# Fitting a minibinder to a DUF6265 family protein

The target is a DUF6265 family protein from Gammaproteobacteria.

Target sequence: MYLLRYAIFLTIIFAPLTQASMDCRSLDALDWILGSWVSESSQRTYKEHWSKVSDDTYEGYSEVTLSSGKNSGYESLRLVNMAGNIFYLAKVSENTLPIAFKLVSCSKGRLHFENIDHDFPQSIQYSYNSAGNLSVLVAGSGNKGFKLNFDRSTLIK

Starting binder sequence: VAFAAYNGDDGYIYAIAKIALSDDDYEEFEKVFKKYKSKKDKENSAVSELIYLYGDRAFAKENGIEGLSDEEFNKEAKKLKKKVKEEEKKNQ

The two are predicted to dock like this:
């Protein structure tokens, strides 16, 4: 009985035939990420925003605010199409240069960016559902990682 | 959401502290983290031990794992802060 449940999982794993039909070489396939996103908890408020600059570039930012209202982090972001390869560029003030993560797979509402040579993170996964929820999984080697859940926001700050 | 995309072995500790620590613990962590980043010899230093203490606390909170109690954590943090000051005096 346990083997039938694994066979179902293997079928889901192989569903690239149903979801890999998206053109992961064009930012148009990622246009659902555009706009403002907010994640709130009792301790933190996270905001992320994306806007389209050209057919080959989206610009964005993310920020984190403590419960006191103090800003504790800011990051400028870009999604760039370079000859059919999409890169996620993240720049924090502590780094001289942005860190690049390559889009290695995508499907409807799901993006997986990787930089396996980086210490942390090595993987960034965006998952969007039709209810308007966005989940972002930021991961590295071993059990290093965290996940944030966002809702769309009409407020831009 | 890659504001943890930070060069160096300490990138995860900085990220998880930012995510999971209380406001008061995070503000204290940031002060200590500046000392940690500027230190040339980090191995077995008090400042490194203190950074790892904050990292372990943040990791436990984020993952729902039992860590040190608040009393135990505060006692250990106070001890290590004192040791950091003692080590700074030796380097003067």

All structures here are computed models of the two proteins together, and every outcome is predicted from them rather than measured.

## The first helix and its flanking loops

The first mutant carries L21Q, in the loop after the binder's first helix, where the backbone of L21 hydrogen-bonds to target R44. It ranks far lower than the starting sequence, which remains the working design. No reliable binding pose emerges. Glutamine could make the same backbone bond, so the leucine side chain may be needed to hold the loop in shape.

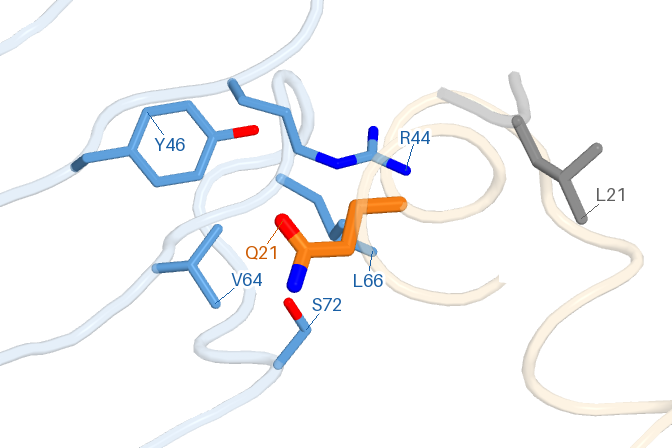
L21Q overlaid on the earlier pose, with the old side chain gray, the new one orange, and target R44, Y46, V64, L66 and S72 blue. These views use one predicted model apiece and draw its polar contacts as dashes; the text follows the consensus of the predictions, so the two can differ.

D9E and Y12A both alter the first helix. Binder D9 only grazes target D119, whereas Y12 lies against target F120, K144 and G145. The predicted effect is strongly negative, and the binder's placement becomes uncertain. Losing the aromatic ring is the likelier cause, although this mutant cannot separate the two mutations.

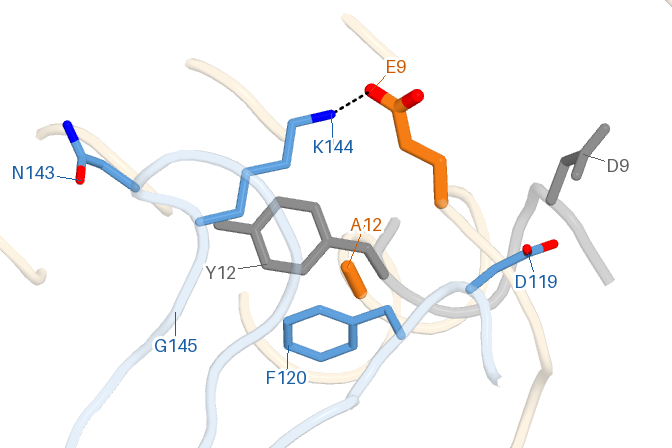
D9E and Y12A beside target D119, F120, K144 and G145.

N7R puts a long, positive side chain into the binder's N-terminal loop, where N7 lightly touches target H118. The mutant is a much poorer predicted binder, with no dependable pose. Arginine's length or its charge may be unsuited to this spot.

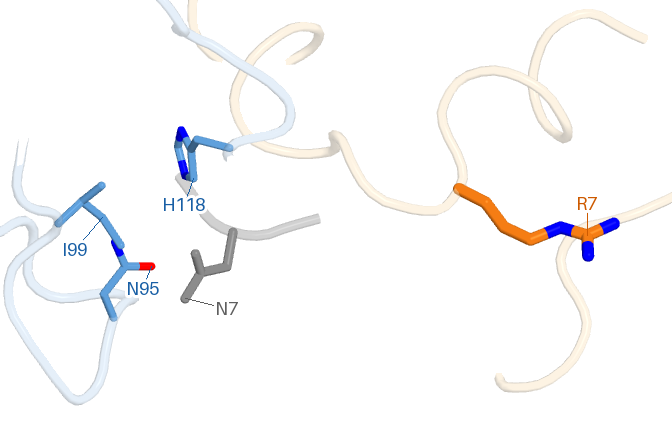
N7R overlaid on the earlier pose, near target N95, I99 and H118.

In the same loop, A4V enlarges an alanine that brushes target E75, F120 and P121. It ranks far lower, and the model cannot place it with confidence. A side chain branched at the beta carbon may crowd the site or restrict the loop's backbone.

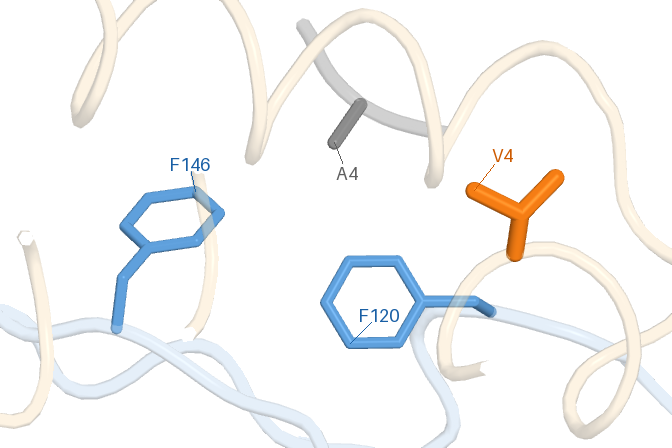
A4V overlaid on the earlier pose, with target F120 and F146.

The next mutant combines F3H in the loop with A17E in the first helix. Binder F3 rests against target E75 and bonds to it through its backbone, while A17 just reaches target R44. The predicted effect is strongly negative, leaving no trustworthy contacts to inspect. A more polar ring at position 3 or a new charge at position 17 could each be responsible.

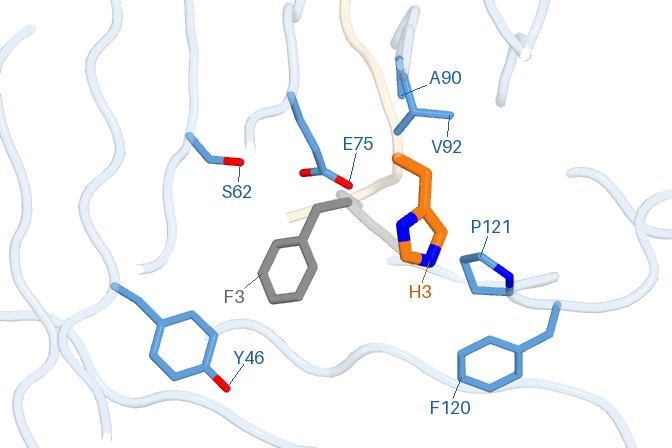
F3H among target Y46, S62, E75, V92 and F120.

L21Y puts an aromatic ring at the binder position whose backbone bonds to target R44. This is a far poorer predicted binder, and its pose is unresolved. Since both glutamine and tyrosine fare badly, the loop probably depends on leucine's particular nonpolar shape.

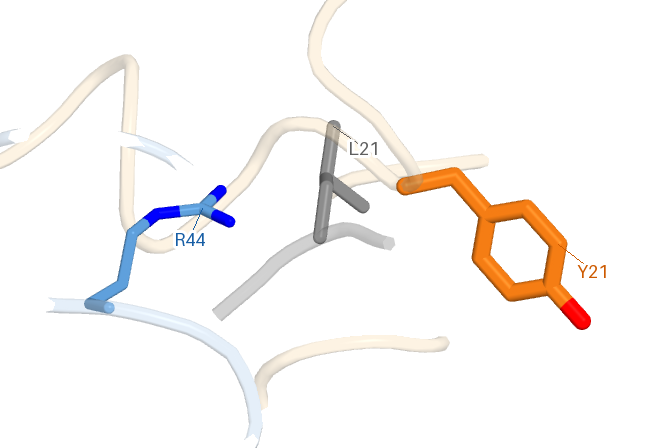
L21Y overlaid on the earlier pose, next to target R44.

Y6H and D9Y remove a tyrosine from the N-terminal loop and add one to the first helix. Binder Y6 lies against target E94, and D9 skims target D119. The mutant ranks lower, though less drastically than the preceding ones. It has no reliable pose, so reduced packing at position 6 and extra bulk at position 9 both remain possible explanations.

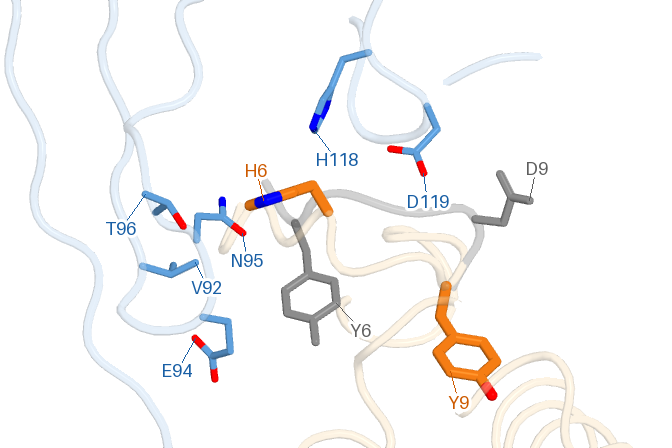
Y6H and D9Y with target E94, N95, H118 and D119.

D9N and D10R replace two acids at the start of the first helix. Binder D9 has only its marginal contact with target D119, and D10 has no consistent partner. The predicted effect is strongly negative, with no well-defined complex. Acidic residues often stabilize the N-terminal end of a helix, so the damage may lie within the binder itself.

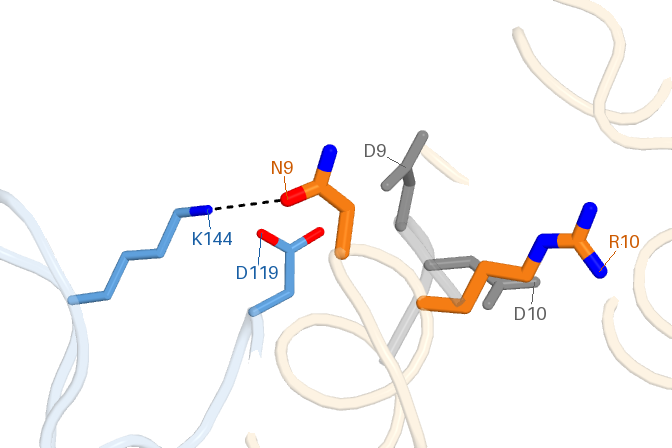
D9N and D10R near target D119 and K144.

A5E and S22I change the loops on either side of that helix. Binder A5 lightly touches target V92, N95, H118 and F120, while S22 grazes target Q43 and R44. The mutant ranks far lower and cannot be placed reliably. Glutamate may fit poorly in partly nonpolar surroundings, or isoleucine may disturb the turn into the second helix.

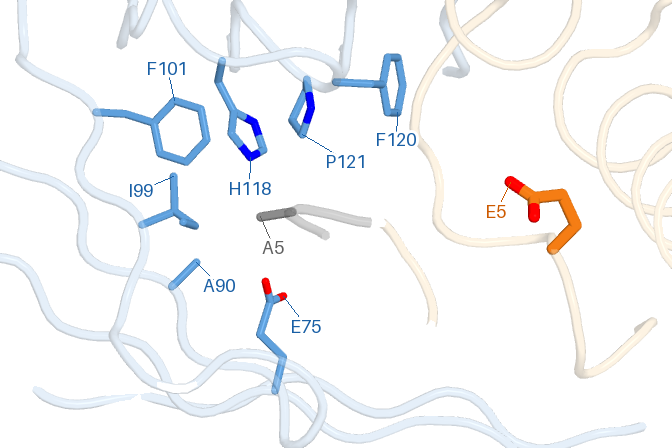
A5E overlaid on the earlier pose, among target E75, I99, F101, H118 and F120.

## The third helix at the rim

F59W enlarges a ring on the binder's third helix that rests against target N143. The mutant is a poorer predicted binder than the working design, which is still the starting sequence. W59 keeps no steady contact with the target, although binder N7 gains a hydrogen bond to target H118 and binder A15 meets target F146. The larger ring may not fit where phenylalanine does, and the gains elsewhere apparently do not compensate.

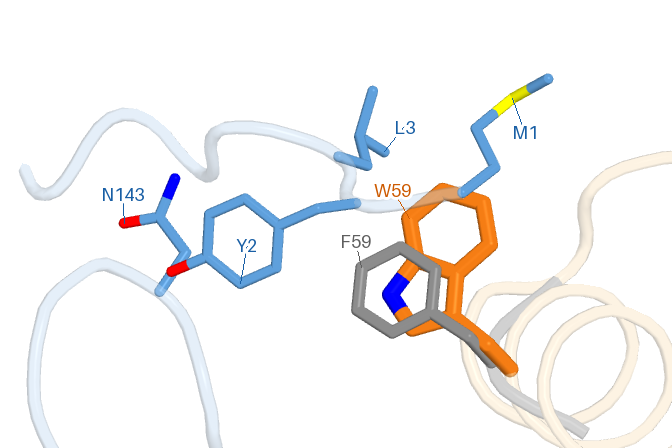
F59W with target M1, Y2, L3 and N143.

## Around the target's H118 and F120 loop

N7I makes the binder's loop residue next to target H118 branched and nonpolar; the asparagine there makes only slight contact. The predicted effect is strongly negative, and no credible pose results. Together with N7R, this suggests that the position needs a compact polar side chain.

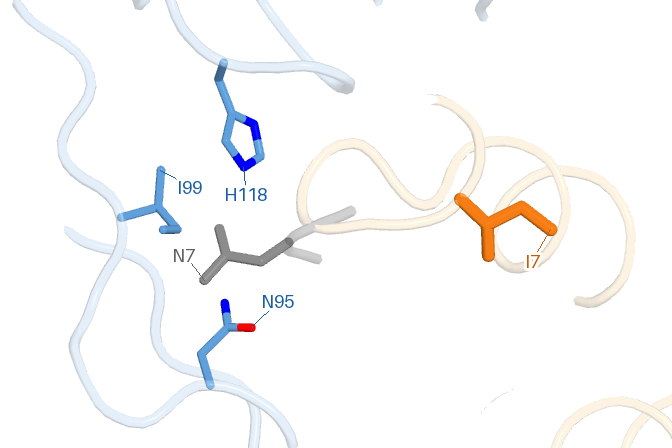
N7I overlaid on the earlier pose, near target N95, I99 and H118.

Y12A, now on its own, removes the first-helix ring that covers target F120, K144 and G145. It ranks far lower, again without a settled pose. This mutation alone is therefore enough to produce a drop like that of the earlier pair, probably through lost packing. The separate effect of D9E remains unknown.

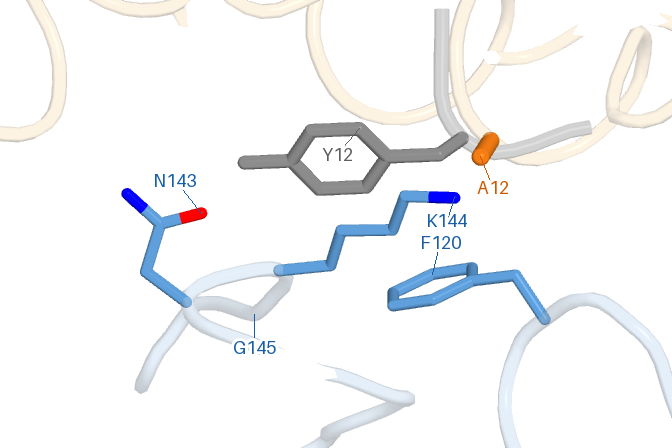
Y12A overlaid on the earlier pose, with target F120, N143, K144 and G145.

N7D exchanges the loop amide that brushes target H118 for a carboxylate of nearly the same shape. The mutant is a better predicted binder and becomes the working design. D7 lies against target N95 and bonds to it through its own backbone. Binder F3 gains contact with target S62 and E63, and the backbone of binder G11 bonds to target D119, while binder V1 leaves target L148. Unlike arginine and isoleucine, aspartate preserves a short side chain that accepts hydrogen bonds, and its charge may help the loop settle differently.

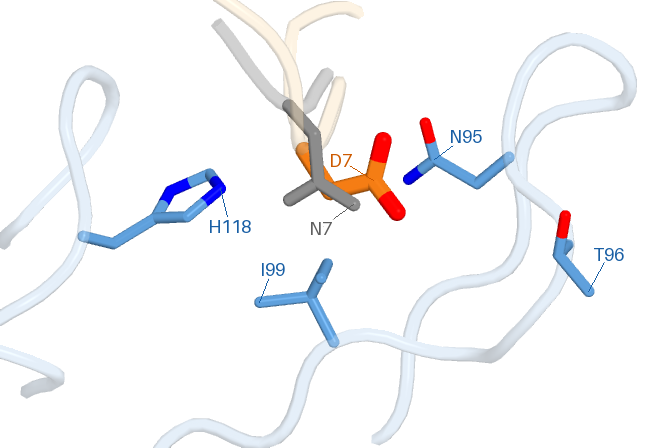
N7D beside target N95, T96, I99 and H118.

D10E and A17S are then added in the first helix. In the working design, the backbone of binder D10 bonds to target D119, and A17 grazes target R44. The mutant ranks higher, and both mutations are carried forward. E10 has no steady target contact and S17 still only grazes R44, so local contacts do not explain the gain.

The N-terminal loop does change partners. Binder V1 regains target L148, and binder A4 packs against target F101 and makes a backbone bond to target N95. Meanwhile, binder F3 loses target S62 and E63, and binder D7 loses its backbone bond to N95. The benefit may be indirect, and neither mutation can be credited alone.

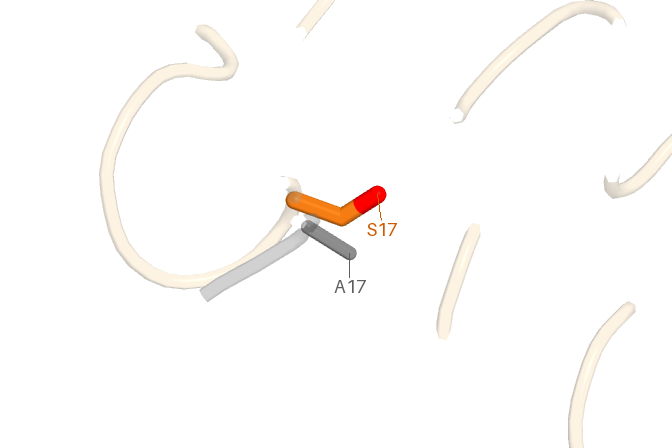
A17S, with no target residue close enough to be drawn.

G8L adds a side chain just before the first helix, where binder G8 and target F120 share a hydrogen bond between their backbones. The predicted effect is strongly negative, so the working design keeps glycine. The mutant's pose is undetermined. Such a close approach probably leaves little room for leucine, or requires backbone angles that favor glycine.

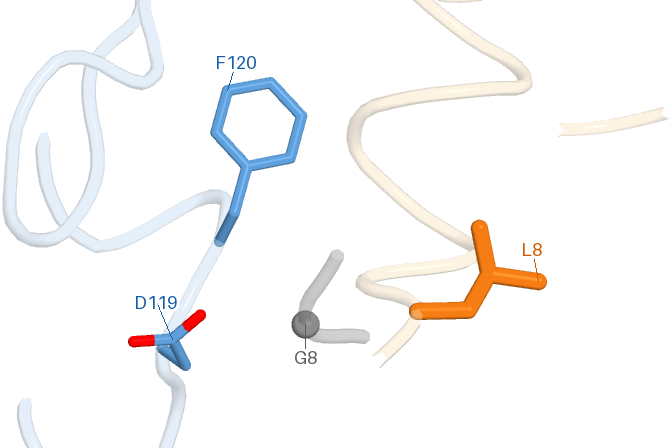
G8L overlaid on the earlier pose, next to target D119 and F120.

## The nonpolar face of the target's strands

V1P changes the binder's N-terminus, and I19L changes the far end of its first helix. The backbone of V1 bonds to target E48, Y88 and Y126, and the residue packs against target L148 and F150; binder I19 touches target F146. The mutant is a better predicted binder, and both mutations are kept.

P1 gives up those hydrogen bonds and sits against target V136 and F150, while L19 reaches target Y46, F146 and L148. Elsewhere, binder D23 gains packing against target S67, binder A4 loses target F101, and binder A5 loses a backbone bond to target N95. A better nonpolar fit may outweigh the lost polar contacts, but the contributions of the two mutations cannot be separated.

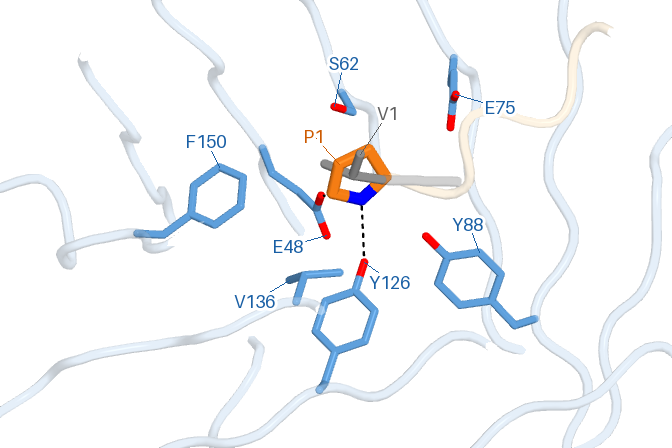
V1P among target E48, Y88, Y126, V136 and F150.

## The interface as a whole

The best design carries V1P, N7D, D10E, A17S and I19L. It ranks far higher than the starting sequence, and its interface is predicted with confidence.

Final binder sequence: PAFAAYDGDEGYIYAISKLALSDDDYEEFEKVFKKYKSKKDKENSAVSELIYLYGDRAFAKENGIEGLSDEEFNKEAKKLKKKVKEEEKKNQ

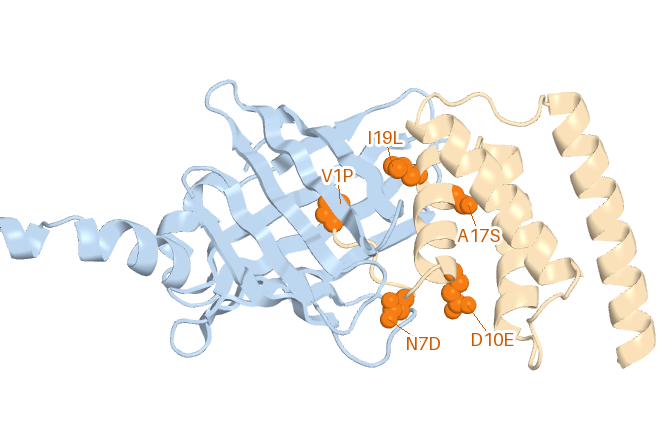
The final complex, with the target pale blue, the binder pale orange, and side chains that differ from the start shown as orange spheres.

The predictions favor a closely fitted N-terminal loop. In the final model, the backbones of binder A2 and F3 bond to target E75, and F3 packs among target Y46, V138, F146 and L148. Small residues suit this loop, particularly alanine at position 4 and glycine at position 8. Position 7 does best with aspartate, which here lies against target H118 and bonds to the backbone of target D119 and F120.

Along the first helix, the predictions favor a large ring at position 12, covering target F120 and K144 through F146, with binder A15 and L19 extending the nonpolar contact. Leucine at position 19 and proline at position 1 are supported only as a pair, as are E10 and S17. Further along, target R44 engages the backbones of binder K18 and L21 and forms a salt bridge with binder D23, which also bonds to target S67 and S68. The roles of K18 and D23 rest on modelled contacts alone, since neither is mutated.

The changes to avoid are added bulk at binder positions 4 and 8, arginine or isoleucine at 7, loss of the ring at 12, glutamine or tyrosine at 21, and tryptophan at 59. Light contact with this target does not mean that a position is free to vary: the predicted gains all come from mutations that keep side chains close to their original size.